Swaps in a minibinder against the bacterial ferric uptake regulation protein

Target, ferric uptake regulation protein: MKENLEKLNRYIDLKGLRHSTSREQIAKVFFKTQDHITVEALLDEVRKINAKIGLATVYRTLNLLQECGLAMKRDFDTGTVTFEPYSDAHHDHLICTNCGEIIEFFSDDLEKLQDKIAKKYGFVLTDHKMELYGHCKNCS

Starting minibinder: NRRRRFLRRLVRRFFRRRRMEREPEIFDRFLDRVFRELPDIVEFFERRGYTEEEMERELEREIEDIFFELFPEEQ

A model of the two together, with the target as the first chain:
Amino acid sequence: MKENLEKLNRYIDLKGLRHSTSREQIAKVFFKTQDHITVEALLDEVRKINAKIGLATVYRTLNLLQECGLAMKRDFDTGTVTFEPYSDAHHDHLICTNCGEIIEFFSDDLEKLQDKIAKKYGFVLTDHKMELYGHCKNCS
Amino acid sequence: NRRRRFLRRLVRRFFRRRRMEREPEIFDRFLDRVFRELPDIVEFFERRGYTEEEMERELEREIEDIFFELFPEEQ
């Protein structure tokens, strides 16, 4: 938590931007999220602390977090946009196209296959993500 | 580009309200920053069915906040 806020503040200083209480409040709530959150859900949580915060402010803060490497953005066909705190671990998701449920997964076999493919074409992988779309057990 | 035209109108209105119509250097720097930050937000609102009037209301405070972040001396 504290290290992420310090990184954000250093990035804000680097960009010549002013300190913002609203931005800090949004970031603090966001970093307590363990997985993904929609922009609207984050707004609802932040408004418990500061009722005056608007949707555009939340979205802009999340874009800033993405710019400095603290958040990952996902844009789904359902029209849903989610963000999650950056993690070196799992970037692979199963996404229900009916209800929007998101399940994070990791497969070592899939990682090895990705490395094998990259090596075949002379690539050194630095990152990846995979989104598998379908229907969850509740919607199937 | 429709989103850029919309954002440019908002910036022009903001400058007109502040009587800054003859500040082209400030206008250009501000518009460049707006074009980097806000088109994705406009798209987000459009996908949720917001009208231009609704988007204007949502973005009014954000336009002002970006301006004073970039030019704090203009408060």

All structures and binding outcomes described here were computed, and none was measured.

Variant 1. The binder received E37L, D40Y and E62V. In helix 2, E37 had formed a salt bridge with target R60, and D40 with target K73. In helix 3, E62 had bridged to R60, rested on target A56 and hydrogen-bonded to target T57. Predicted affinity decreased sharply, and the starting design remained the current lead. No reliable pose emerged. Removing acids that faced basic residues was the likely cause, though the swaps could not be separated.

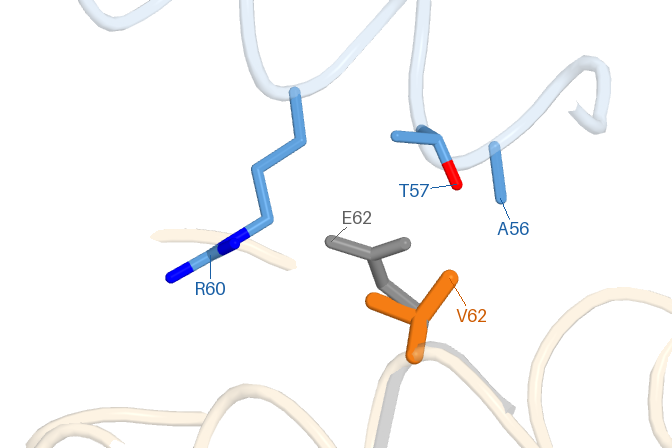
E62V near target A56, T57 and R60, with the variant laid onto the earlier design's pose (old side chain gray, new one orange, target residues blue). Here and below, any dashes link polar atoms that lie close in one sampled model; some don't hold up in repeat predictions, and the text doesn't count them.

Variant 2. The swaps were I41Y, L59M and E62F. Binder I41, in helix 2, had lain against target Y59 and R60, binder L59 had grazed target A56, and E62 had engaged A56, T57 and R60. This variant was expected to be a far weaker binder and was dropped. Its placement was uncertain. The large rings may have crowded the target helix, and phenylalanine could not replace the polar bonds of E62.

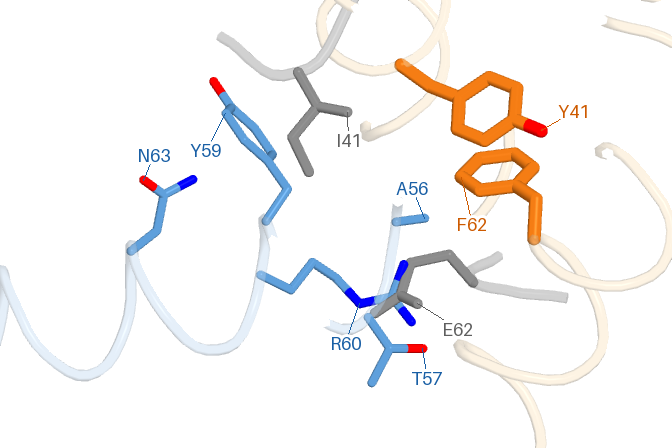
E62F and I41Y with target A56, T57, Y59, R60 and N63.

Variant 3. R33K, F44Y and E58I came together. Binder R33 had brushed target L17, and binder E58 had brushed target L55 and A56. F44, in helix 2, had sat against target V39, L55, Y59 and V81. Predicted affinity was essentially unchanged, and the current lead stayed. Y44 kept most of that patch and hydrogen-bonded to target E40, while I58 took over contact with L55. K33 made no lasting contact, and E62 lost its bridge to R60. Gains and losses may have cancelled.

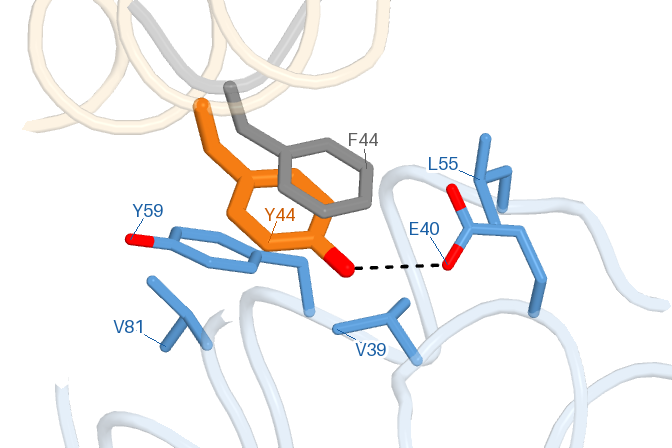
F44Y with target V39, E40, L55, Y59 and V81.

Variant 4. F44M replaced the binder's ring on that hydrophobic patch, and Y50A shortened a loop residue that had skimmed target L55. The pair underperformed in silico and was discarded. M44 still reached target V39, L55 and Y59 but not V81, and A50 lost touch with the target. Although binder R48 now leaned on L55, the smaller side chains probably covered the patch less well.

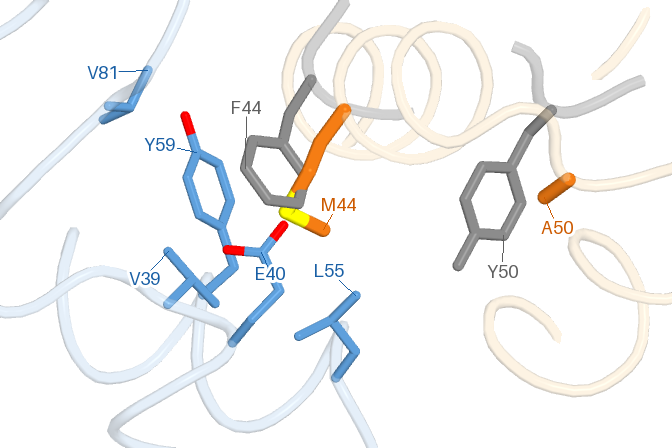
F44M and Y50A with target V39, E40, L55, Y59 and V81.

Variant 5. E37D shortened a binder acid paired with target R60, and I41L reshaped the residue lying on target Y59 and R60. The variant ranked level with the current lead and was not kept. D37 scarcely reached R60, and binder E69 also lost its bridge to that arginine. L41 retained the old contacts and added target A56, which perhaps offset the lost charge pairing.

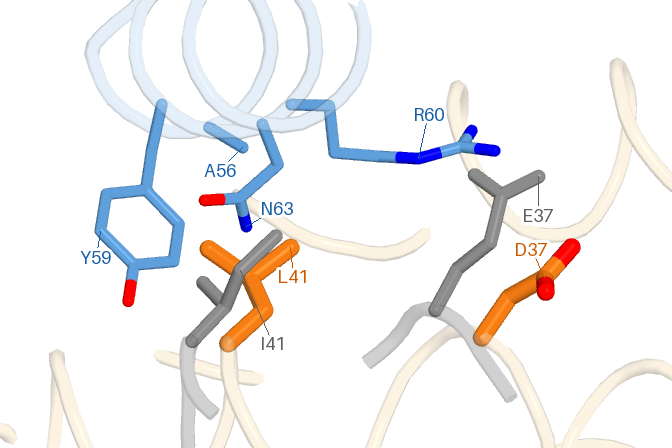
I41L and E37D with target A56, Y59, R60 and N63.

Variant 6. E37K reversed the binder charge facing target R60, while F44Y added a hydroxyl to the ring on the hydrophobic patch. Predicted affinity was lower, so neither was retained. The complex could not be modelled with confidence. Since Y44 had been tolerated in variant 3, repulsion between K37 and R60 was the likelier explanation.

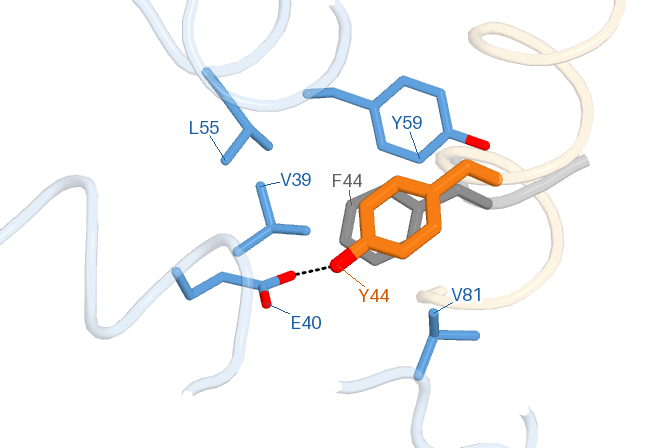
F44Y beside target V39, E40, L55, Y59 and V81.

Variant 7. F35L altered a residue in binder helix 2 that had no persistent contact with the target. Predicted affinity held steady, and the current lead stood. L35 also stayed clear of the target, which probably explained the indifference.

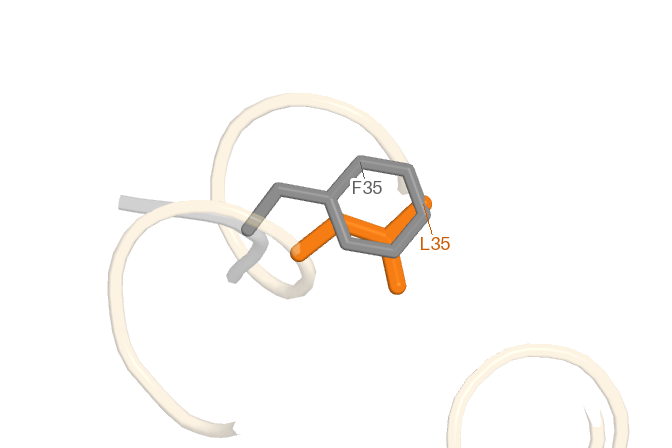
F35L, with no target residue close enough to draw.

Variant 8. Y50F removed the hydroxyl from the binder loop residue that had skimmed target L55. The result was about even in silico, and the swap was set aside. F50 settled against L55, a natural partner for a nonpolar ring, and binder E69 came to rest on target R18. These contacts were apparently too little to matter.

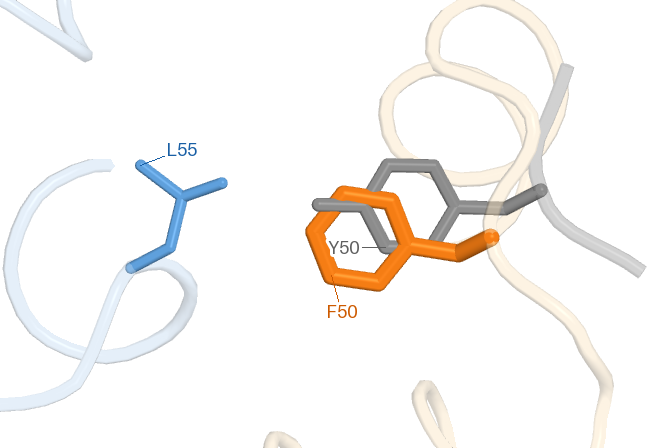
Y50F with target L55.

Variant 9. The binder took E37A, E62D and F68K. E37 and E62 had both paired with target R60, and F68, in helix 3, had grazed target R18. The variant ranked worse and went no further. Without a dependable pose, only chemistry offered reasons: A37 had no charge, D62 had less reach, and K68 put a positive charge near an arginine.

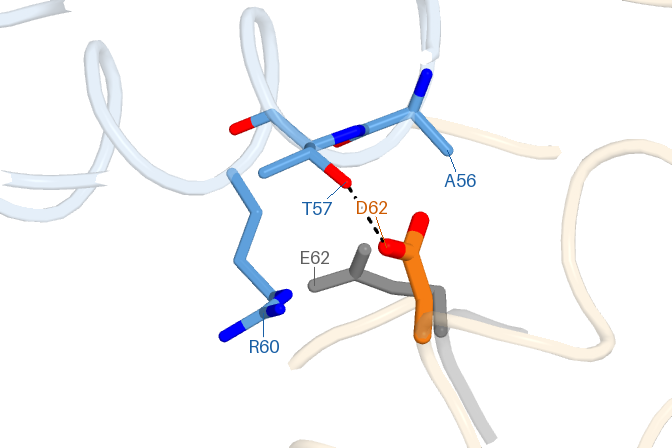
E62D with target A56, T57 and R60.

Variant 10. F44L and E69H were combined. Binder F44 had covered the patch around target V39 and V81, and E69, in helix 3, had bridged to target R23 and R60. Predicted affinity decreased, leaving the current lead in place. The binding geometry was unresolved. Losing the aromatic ring, the negative charge or both could have been responsible.

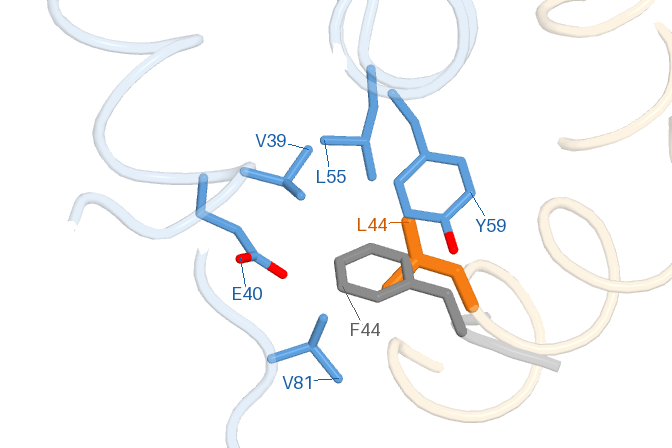
F44L with target V39, E40, L55, Y59 and V81.

Variant 11. E69D alone shortened the binder acid that had paired with target R23 and R60. Predicted affinity increased, and this became the current lead. D69 changed partners, lying against target L17 and forming both a salt bridge with target R18 and a hydrogen bond to its backbone. The shorter side chain seemed to hold its carboxylate at a better distance for this target loop.

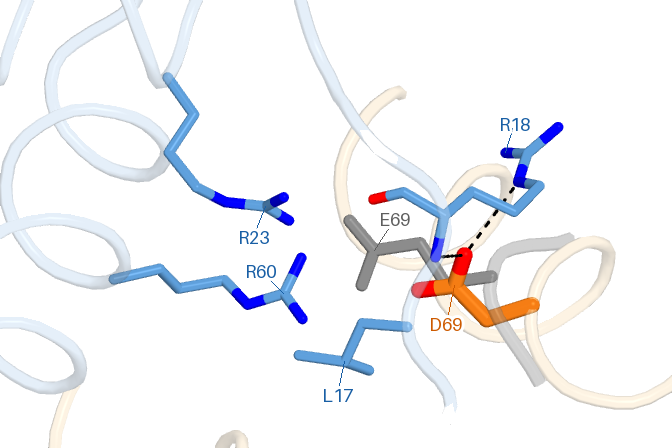
E69D with target L17, R18, R23 and R60.

Variant 12. D65L replaced an acid in binder helix 3 that formed a salt bridge with target R18 in the current lead. The variant was expected to be a weaker binder and was dropped. L65 only brushed target R60. Binder E62 gained a hydrogen bond to the backbone of target T57, while binder R47 slipped off target G79. The missing charge beside R18 was the probable cost.

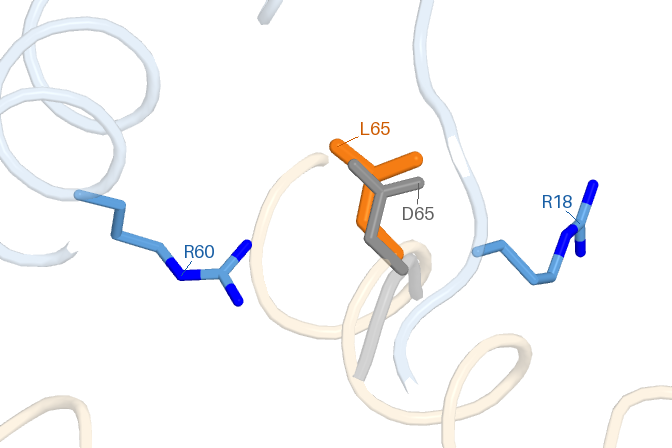
D65L with target R18 and R60.

Variant 13. The swaps were R47Q, R48Q and F68Y. At the end of binder helix 2, R47 had paired with target D75 and rested on target G79, while R48 had paired with target E40 and hydrogen-bonded to the G79 backbone. F68 had lightly touched target R18. Predicted affinity was lower, and none was kept. Q47 lost steady contact, Q48 only grazed E40 and G79, and Y68 behaved much like F68. Neutral glutamines probably suited this acidic region poorly.

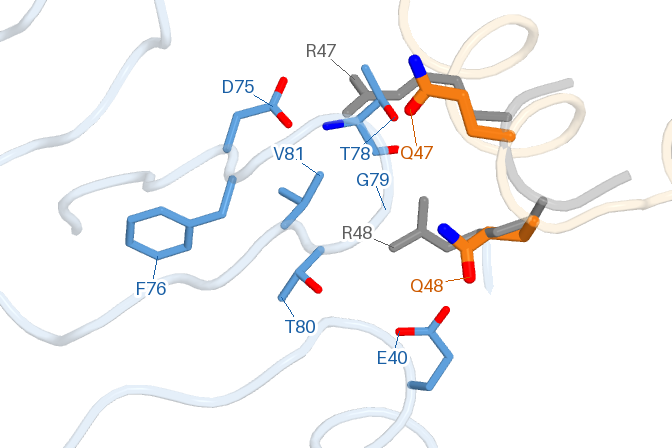
R47Q and R48Q with target E40, D75, F76, T78, G79, T80 and V81.

Variant 14. E21P and Y50F changed binder loops. E21 had made no lasting target contact, and Y50 had skimmed target L55. The pair outperformed the current lead in silico and replaced it. F50 again lay against L55, binder E58 gained a hydrogen bond to the backbone of target A56, and P21 stayed off the target. Y50F alone had been neutral in variant 8, before E69D, so the gain could have reflected a loop stiffened by proline, the new background or the combination.

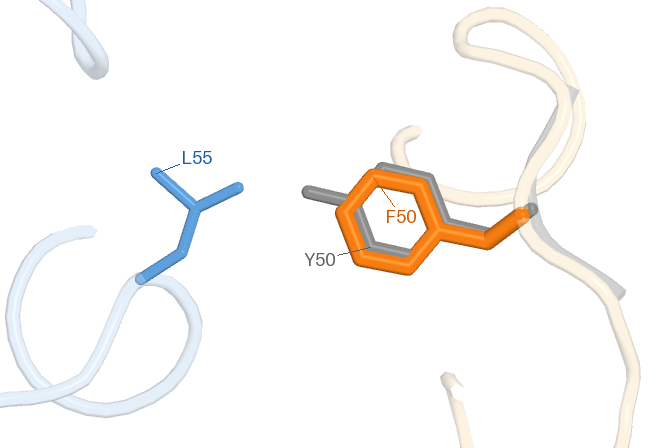
Y50F beside target L55.

Variant 15. L59F, R61K and Q75E were made together. In the current lead, binder L59 had grazed target A56, R61 had grazed target S22, and the terminal Q75 had only brushed target R18. Predicted affinity was higher, and all were carried into the new current lead. F59 pressed against A56, K61 lightly touched target T57, and E75 formed a salt bridge with R18. Binder I41 also reached A56, and F68 closed onto R18. Fuller packing and an added charge pair plausibly helped, but no swap was isolated.

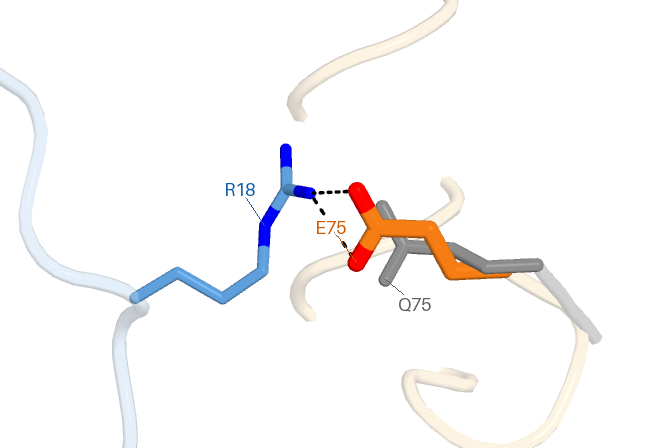
Q75E with target R18.

Variant 16. L31A trimmed a residue in binder helix 2 that had no steady target contact. There was no appreciable change in predicted affinity, and the current lead was retained. A31 likewise stayed off the target. Binder E58 lost its hydrogen bond to target A56 and F68 left target R18, suggesting that small shifts there could be absorbed.

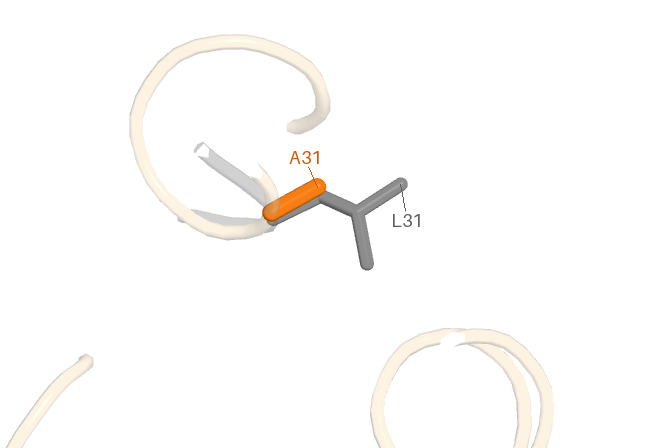
L31A, with no target residue near enough to show.

Variant 17. F68L replaced the binder ring that now lay against target R18. The variant ranked worse and was discarded. L68 still touched R18, but binder E75 lost its bridge to that arginine and F59 came away from target A56. A flat ring may have positioned the arginine better than leucine could.

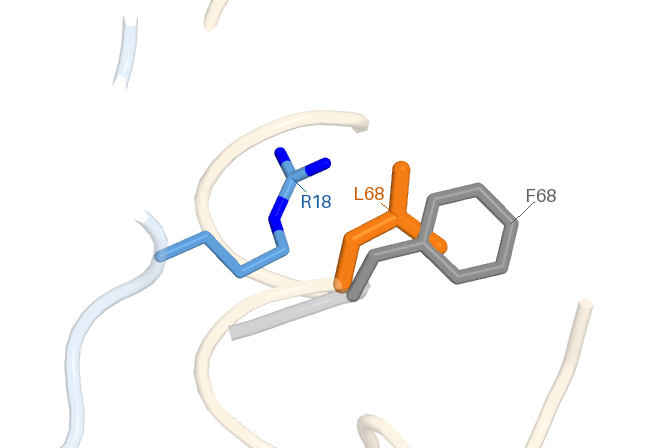
F68L with target R18.

Variant 18. I41Y alone enlarged the binder residue nestled against target A56, Y59 and R60. Predicted affinity decreased steeply, and the swap was not kept. Y41 still met Y59 and R60 and hydrogen-bonded to target N63, but lost A56. Binder L38 also left R60, and D40 lost its own hydrogen bond to N63. Tyrosine was probably too bulky for a site that had accepted leucine, which also fitted variant 2.

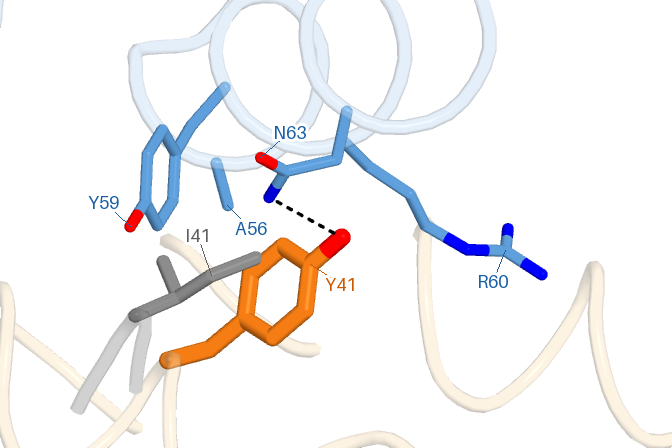
I41Y with target A56, Y59, R60 and N63.

The best design overall was variant 15, carrying E21P, Y50F, L59F, R61K, E69D and Q75E. It ranked far better in silico than the start, and its interface was modelled with confidence.

Final sequence: NRRRRFLRRLVRRFFRRRRMPREPEIFDRFLDRVFRELPDIVEFFERRGFTEEEMEREFEKEIEDIFFDLFPEEE

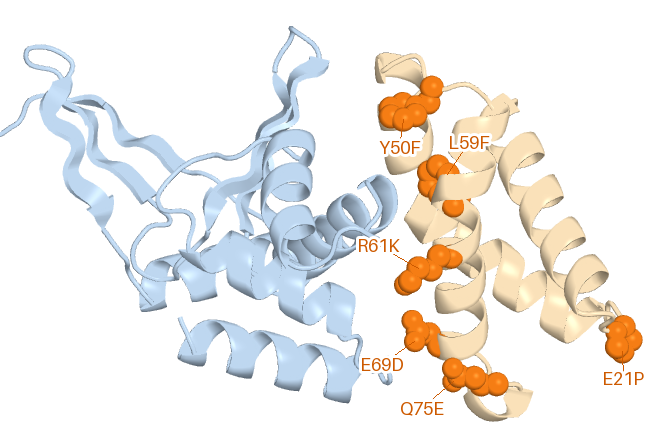
The whole final complex, with the target pale blue, the binder pale orange and side chains that differ from the start shown as orange spheres.

The predictions favored a hydrophobic centre bordered by matched charges. On target V39, L55, Y59 and V81, they favored an aromatic ring at binder position 44. Position 41 suited a compact branched side chain, isoleucine or leucine, against target A56, Y59 and R60. Binder F45, F50 and F59 completed the cover over target L55 and A56.

Around that centre, the preferred designs placed binder E37 and E62 at target R60, D40 at target K73, and R48 at target E40. Target R18 was best served by binder D65, D69 and E75 together with the ring of F68, and aspartate was preferred to glutamate at 69. The predictions argued against tyrosine at 41, leucine at 65 or 68 and, on the evidence of combined swaps, a nonaromatic residue at 44, neutralizing binder R47 and R48, or removing or reversing the charges facing target R60.